Client: A methionine sits in a loop at this site, near a helix bearing a glutamate, a tyrosine and lysines. The target is the molybdopterin synthase sulfur carrier subunit from Nitrososphaerota, and the binder is an antibody Fv, numbered sequentially along each chain.

Target: MITVKTKYYAYLRELTGIREEEITLSEGATVLTLIEYLVKKYGASFKSYILADNMGLKPSIVIAINGVKISDDPLNRRLRDGDTLVILPPISGGVNV

Starting binder: VH: QVQLVQSGGGLVQPGGSLRVSCAASGFTFSTYYMDWVRQAPGKGFEWVGRSLSEDLAYTTEYAASVRGRFTISRHTSEDLLYLELNTVKTEDTAVYFCARELYDSKGLISLLTGLDIWGQGTMVTVSS VL: DIQMTQSPSSVSASVGDRVIITCRASQGIASYLAWYQQKPGRAPRLLIYDASKLQSGVPSRFSGRGSGTEFTLTINSLQPEDFATYYCQQSDNLPWTFGGGTKVEIK

Co-folded model of the target and the binder:
């Protein structure tokens, strides 16, 4: 059993109503497992913000784990106990503004 | 064949406890979210709570009206879902259904929600 | 919580009739709406999910439409086995919430 923290910035804070949360997962769980849960928890607005029509992540969405951007196949990345996952939304009006 | 078969229930006094059981067969129980939904006599439905999948460590979520009083759990080797009703009130009188959340494997991420398989229901009556 | 309002609360109809049932959400739920059929003393049966997708084994005379806040279930050419109570359910945000039901009765 592992515990992962998700942190929310920008519009994702509004959609979730919180800054962060802890999620309990089985060992071997992936980012896909976590994203699927979050989409089913937070509904259509959350889904439409991060997912493309083909039900993968929008190209503009960045997944970071422990401050490190995951460039290659982020949804298949396995999570580890104590990981912090951040979903970074489109940069329009983002961090460097 | 996919089915959910319920057992337990019956009469309980206010403040008492009882357990409703739900036996799953014909599908991979561990991969599905499983829900409890209740229907008071002559009324519509109220969502009670759910147990998440094995990948989410079977974590549970509850409606506000039952949080702290009801417990959802699984016996994973026997494909059983439980609802323990504690500190029951007369307003808990209802038929309790277990149900499986719909899962669509056609996309990369399943976004479909809805309850595609239901148990037959178990009557719980809270009365002095 | 998202309120789901069904109308009508009941309808009297004959075999062969077209029946239309409306469900309204208190806020936008995109297409995250399901329709169920329930006969007395029985468990509900899923008819429609994702607002318009027909569940396996459900006759094609059932159809669903809508998105956002307004949804309809249509029964085209009502059959004797269709006399039941119908419920909508939103699955956008917890807690899941259901409409009050629409009873379809023999005229």
């Amino acid at each position: 059993m592992i515990t992962v923290k998700t942190k929310y910035y920008a519009y994702l804070r509004e959609l979730t109503g919180i800054r962060e949360e802890e999620i309990t997962l089985s060992e071997g769980a992936t980012v896909l497992t976590l994203i699927e849960y979050l989409v089913k928890k937070y509904g259509a607005s959350f889904k439409s913000y991060i997912l493309a029509d083909n039900m993968g992540l929008k190209p503009s969405i960045v997944i970071a784990i422990n401050g490190v951007k995951i460039s290659d196949d982020p949804l298949n990345r396995r999570l580890r106990d104590g990981d912090t996952l951040v979903i970074l939304p489109p940069i329009s009006g983002g961090v460097n503004v | 064949q996919v089915q959910l078969v319920q057992s337990g229930g019956g009469l309980v006094q206010p403040g008492g406890s009882l357990r409703v059981s739900c036996a799953a067969s014909g599908f991979t129980f561990s991969t599905y979210y499983m829900d409890w939904v209740r229907q008071a006599p002559g009324k519509g439905f109220e969502w009670v709570g759910r147990s998440l999948s094995e990948d989410l460590a079977y974590t549970t979520e509850y409606a506000a009206s039952v949080r702290g009083r009801f417990t959802i759990s699984r016996h994973t080797s026997e494909d059983l879902l439980y609802l323990e009703l504690n500190t029951v009130k007369t307003e808990d009188t209802a038929v309790y259904f277990c149900a499986r959340e719909l899962y669509d494997s056609k996309g990369l991420i399943s976004l479909l929600t809805g309850l595609d398989i239901w148990g037959q229901g178990t009557m719980v009556t809270v009365s002095s | 919580d998202i309120q789901m309002t069904q109308s009508p609360s009941s309808v009297s109809a004959s075999v062969g009739d077209r029946v239309i049932i409306t469900c309204r959400a208190s806020q936008g739920i995109a297409s995250y709406l399901a329709w169920y059929q329930q006969k007395p003393g029985r468990a509900p049966r899923l008819l429609i999910y994702d607002a318009s997708k027909l569940q396996s084994g459900v006759p094609s005379r059932f159809s669903g439409r809508g998105s956002g806040t307004e949804f309809t279930l249509t029964i085209n050419s009502l059959q004797p086995e269709d006399f039941a109570t119908y419920y909508c359910q939103q699955s956008d945000n917890l807690p899941w919430t259901f409409g009050g039901g629409t009873k379809v009765e023999i005229k």

Consultant: Every structure and outcome here is computed rather than measured, so real binding may differ. Each variant is compared with the parent, the best design so far. Binder residues carry VH or VL; all others are the target's.

Client: Take VH A57F with VL D92N. In CDR-H2, VH Ala57 rests against Met1, Thr24 and Leu25; in CDR-L3, VL Asp92 hydrogen-bonds to Ala44's backbone. Would the variant be predicted to bind less well?

Consultant: Yes, far less well, with no reliable placement on the target. Phenylalanine may overcrowd the alanine's space, though this pair alone cannot assign blame.

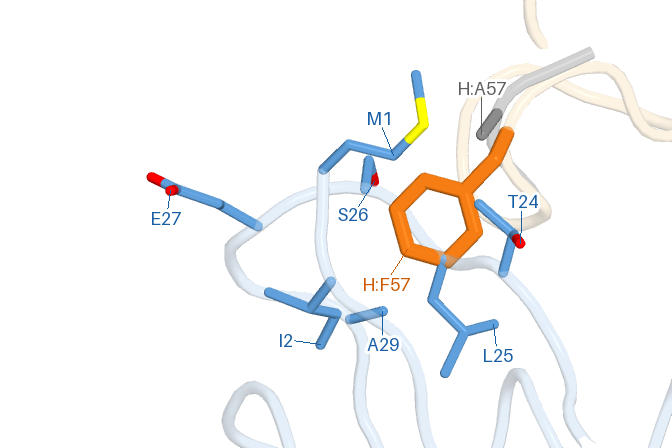
VH A57F overlaid on the parent's pose near Met1, Thr24 and Leu25, with the old side chain gray, the new one orange and target residues blue. The close-ups each come from a single predicted structure, whose polar contacts are dashed; a bond that most other predictions lack is treated as absent in the text.

Client: In CDR-H2, VH Asp55 makes backbone hydrogen bonds with Ser26, and VH Leu56 contacts Leu25 and Tyr37. True or false: VH D55L with VH L56R would cost predicted binding.

Consultant: True, a great deal, and no credible complex emerges. Arginine's charge may suit that hydrophobic patch poorly, but either edit could be responsible.

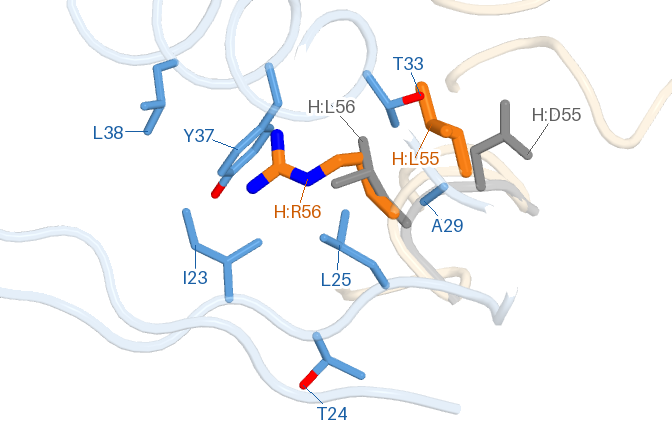
VH D55L and L56R overlaid on the parent's pose near Leu25, Thr33 and Tyr37.

Client: Consider VH D55S, at that Ser26 contact, with VL N93Q, whose CDR-L3 asparagine grazes Lys41, Tyr42 and Gly43. True or false: the modelled variant binds less tightly.

Consultant: False; it is predicted to bind more tightly and becomes the parent. VH Ser55 keeps the backbone bonds, and VL Gln93 brushes Lys41 and Tyr42. Such similar contacts explain little, and neither edit can take sole credit.

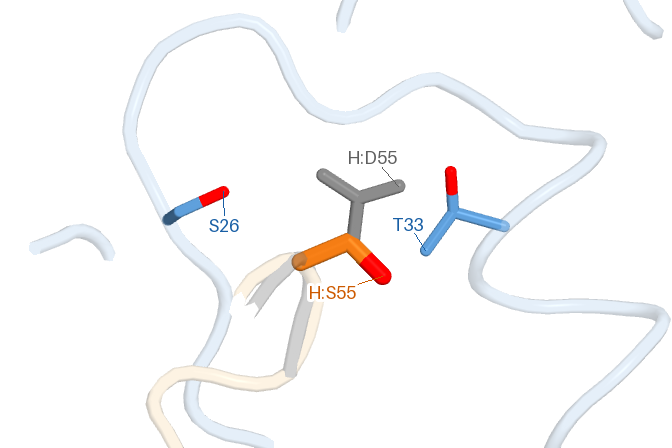
VH D55S beside Ser26 and Thr33.

Client: In CDR-H3, VH Leu111 touches Val39, Lys47, Leu51 and Met55. Would VH L111Y be expected to bind less well?

Consultant: No, better, so it is carried forward. The tyrosine touches only Lys47 and Met55, but nearby VH Ile109 gains Ile35, Leu57 and a backbone hydrogen bond with Met55. The ring probably helps the loop seat more snugly.

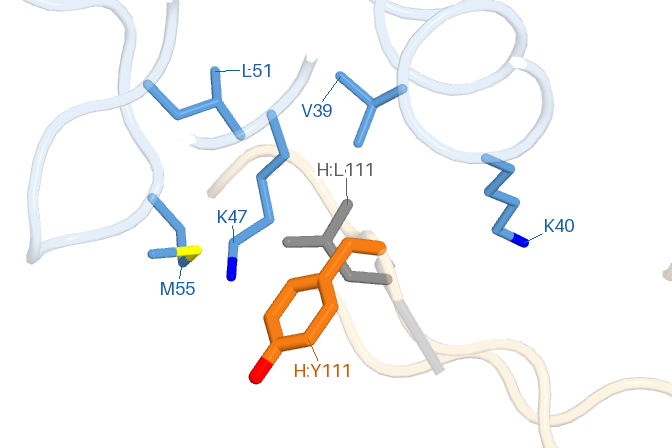
VH L111Y among Val39, Lys47, Leu51 and Met55.

Client: VH Leu56 now lies against Leu25, Thr33 and Tyr37, and CDR-H3's VH Leu108 against Met55. True or false: VH L56H with VH L108H would cost computed binding.

Consultant: True, heavily. The histidines keep those contacts and add hydrogen bonds to the backbones of Thr33 and Asn54, respectively. However, VH Ala57 leaves Thr24 and Leu25, and VH Tyr103 loses its bond to Glu36. Polar rings may fit these nonpolar contacts badly.

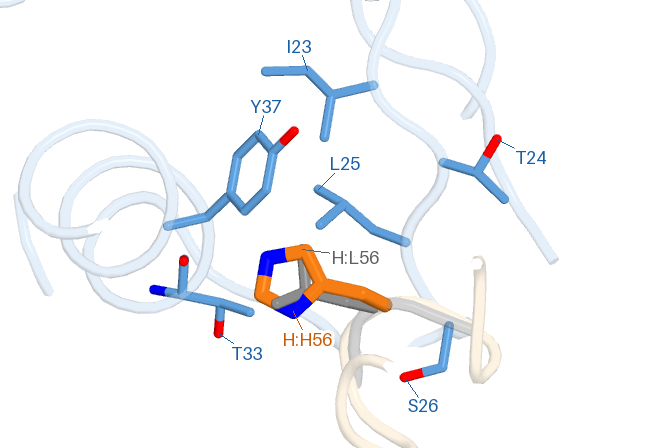
VH L56H near Leu25, Thr33 and Tyr37.

Client: In CDR-L1, VL Tyr32 covers Gly43, Ala44 and Lys47. True or false: VL Y32E binds less tightly in the prediction.

Consultant: True, much less tightly. The glutamate forms a salt bridge with Lys47, and VH Glu101 forms one with Lys40, but the ring's packing disappears and VH Tyr103 leaves Glu36. Exposed charge pairs apparently cannot repay those losses.

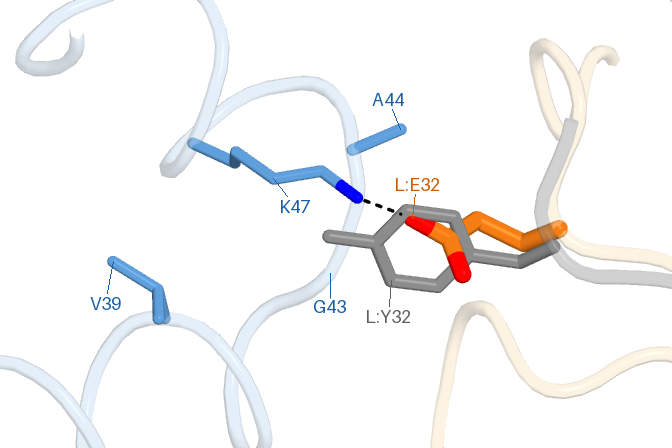
VL Y32E near Gly43, Ala44 and Lys47.

Client: CDR-H2's VH Glu54 has a backbone hydrogen bond to Ser26, and VL Asp92 bonds to Ala44. Would VH E54D with VL D92W be predicted to bind less well?

Consultant: Yes, far less well, with no dependable pose. Tryptophan is bulky and cannot accept a hydrogen bond as aspartate can, though the other edit may also matter.

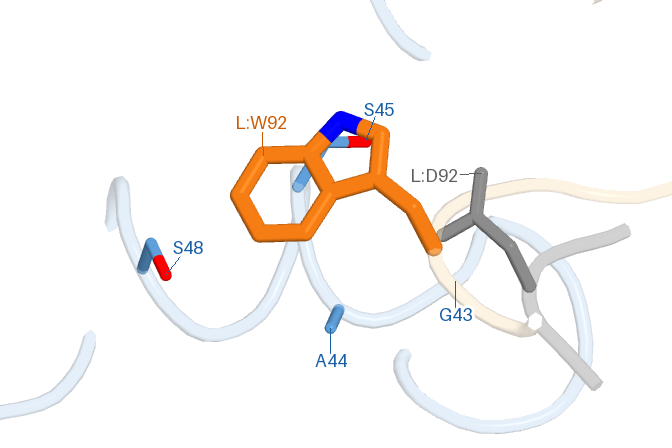
VL D92W near Gly43, Ala44 and Ser45.

Client: In CDR-H3, VH Thr113 leans on Lys40. True or false: VH T113D would cost predicted binding.

Consultant: True, severely, and the placement becomes uncertain. An acid beside lysine looks attractive, but this spot may need uncharged packing, especially with VH Glu101 already near Lys40.

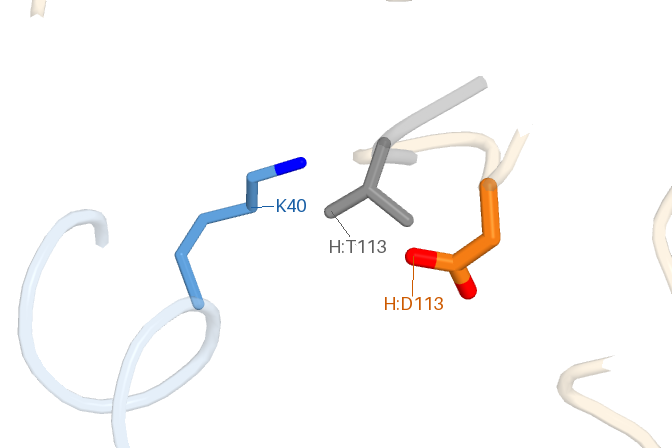
VH T113D beside Lys40.

Client: True or false: VH L56M, replacing the leucine against Leu25, Thr33 and Tyr37, gives looser modelled binding.

Consultant: True, binding is predicted to weaken. Methionine reaches the same residues, so contacts alone do not explain it. Leucine's branched, less flexible shape may simply fit better.

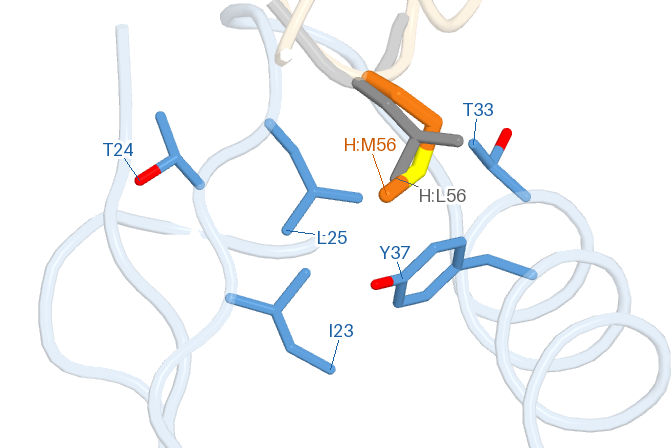
VH L56M among Leu25, Thr33 and Tyr37.

Client: CDR-H3's VH Ser110 has a backbone hydrogen bond to Glu36, and VL Tyr32 covers Gly43, Ala44 and Lys47. Would VH S110V with VL Y32F be expected to bind less well?

Consultant: Yes, by a wide margin. Both retain their contacts, and valine adds packing on Glu36, but the binder shifts: VH Tyr103 loses Glu36 and VH Leu108 loses Met55. Valine's bulk or either missing hydroxyl could be the cause.

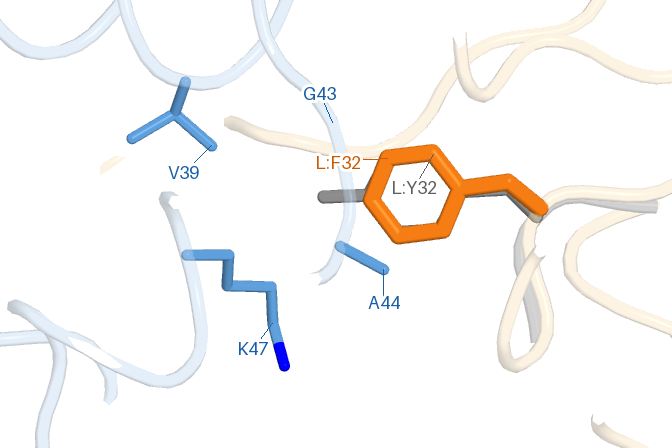
VL Y32F near Gly43, Ala44 and Lys47.

Client: True or false: VH T113E, replacing the threonine against Lys40, would cost computed binding.

Consultant: True, a great deal, with no convincing pose. Both acids fare badly here, which suggests the trouble is charge more than reach.

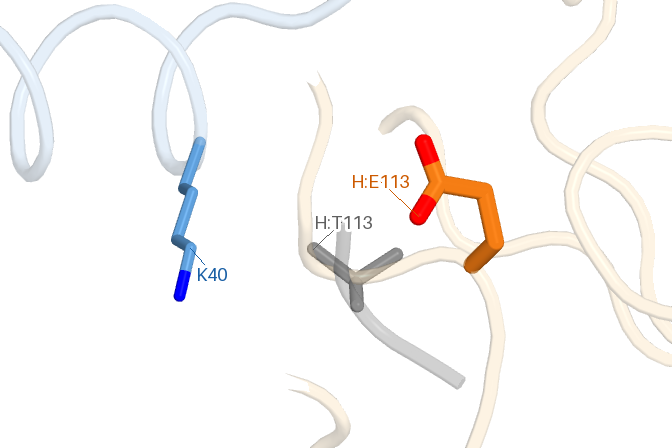
VH T113E overlaid on the parent's pose beside Lys40.

Client: VH Ser55 makes those backbone bonds with Ser26. True or false: VH S55H is predicted to bind less tightly.

Consultant: True, less tightly. The bonds survive and histidine adds contact with Thr33, but VH Ile109 loses Leu57. A larger side chain here may nudge CDR-H3 out of place.

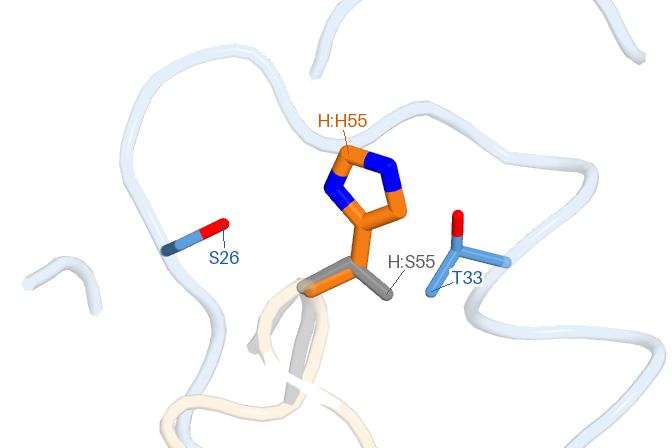
VH S55H beside Ser26 and Thr33.

Client: VH Leu56 contacts Leu25, Thr33 and Tyr37, while CDR-H3's VH Tyr103 lies against Glu36 and hydrogen-bonds to it. Would VH L56I with VH Y103L bind less well in the model?

Consultant: Yes, far less well, and no trustworthy complex forms. Leucine cannot supply tyrosine's hydrogen bond, and isoleucine branches closer to the backbone; either might matter.

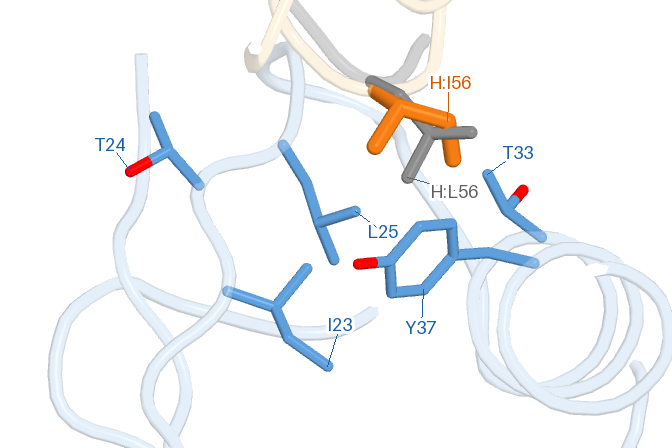
VH L56I near Leu25, Thr33 and Tyr37.

Client: VH Glu101, in CDR-H3, only skims Lys40 in the parent. True or false: VH E101L would cost predicted binding.

Consultant: True, drastically, leaving no reliable pose. So light a contact hardly explains that. The glutamate may support the loop's shape or offset the lysine's charge.

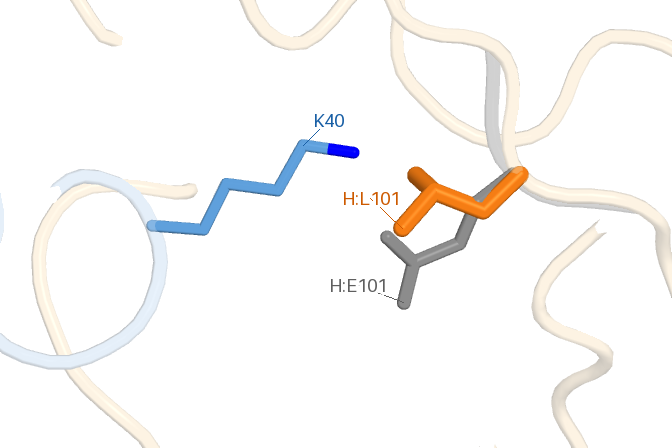
VH E101L overlaid on the parent's pose beside Lys40.

Client: True or false: VL D92N alone, at the hydrogen bond to Ala44's backbone, gives looser modelled binding.

Consultant: False; predicted binding is roughly equal, and the parent stays. Asparagine keeps the bond, so the charge seems dispensable. That points to VH A57F as the likelier problem in their earlier pairing, albeit on a different parent.

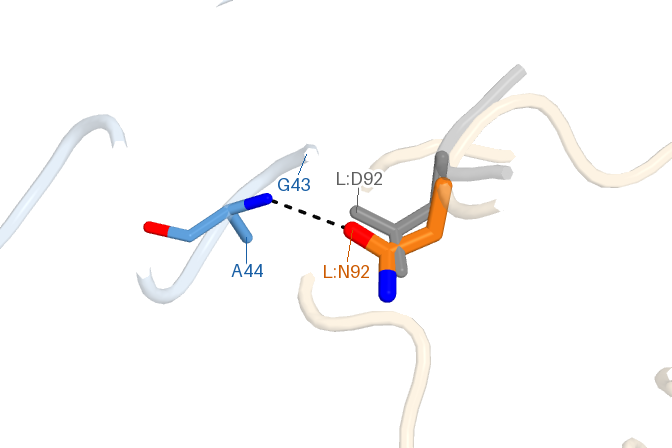
VL D92N beside Gly43 and Ala44.

Client: VH Ile109 nestles among Leu32, Ile35, Glu36, Leu51, Gly56, Leu57 and Leu75, and shares a backbone bond with Met55. Would VH I109L be expected to bind less well?

Consultant: Yes, far less well. Leucine keeps only Glu36 and Leu51, while VH Tyr103 loses Glu36 and VH Tyr111 loses Met55. A salt bridge from VH Glu101 to Lys40 appears without compensating. This pocket apparently selects for shape as well as hydrophobicity.

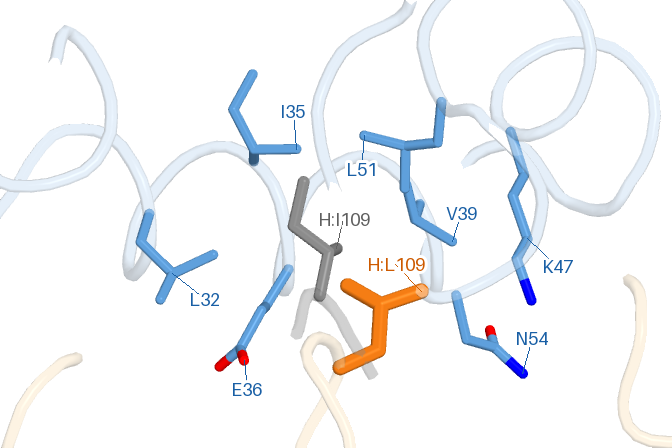
VH I109L near Leu32, Ile35, Glu36 and Leu51.

Client: Which design comes out best overall?

Consultant: The one carrying VH D55S, VH L111Y and VL N93Q. It is predicted to bind far better than the start, with a confidently modelled interface.

Final binder: VH: QVQLVQSGGGLVQPGGSLRVSCAASGFTFSTYYMDWVRQAPGKGFEWVGRSLSESLAYTTEYAASVRGRFTISRHTSEDLLYLELNTVKTEDTAVYFCARELYDSKGLISYLTGLDIWGQGTMVTVSS VL: DIQMTQSPSSVSASVGDRVIITCRASQGIASYLAWYQQKPGRAPRLLIYDASKLQSGVPSRFSGRGSGTEFTLTINSLQPEDFATYYCQQSDQLPWTFGGGTKVEIK

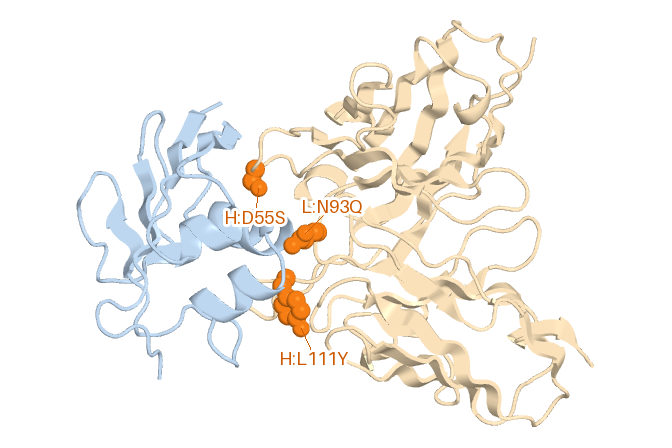
The final complex, with the target pale blue, the binder pale orange and side chains that differ from the start as orange spheres.

Client: What does this target want from a binder?

Consultant: The predictions favor a closely fitted CDR-H3: isoleucine at VH 109 in the hydrophobic pocket, tyrosine at VH 111 against Lys47 and Met55, and threonine at VH 113 and glutamate at VH 101 near Lys40. VH Leu108 on Met55, and VH Tyr103 and VH Ser110 at Glu36, look worth keeping, though they change only in paired edits.

In CDR-H2, they favor backbone bonds to Ser26, small residues at VH 55 and probably VH 57, and leucine at VH 56 against Leu25 and Tyr37. VL 32 suits tyrosine over Gly43, Ala44 and Lys47, while VL 92 accepts aspartate or asparagine for the bond to Ala44.

They disfavor trading packing for acids beside the lysines, adding bulk at the Ser26 contact, and assuming that similar hydrophobic side chains are interchangeable.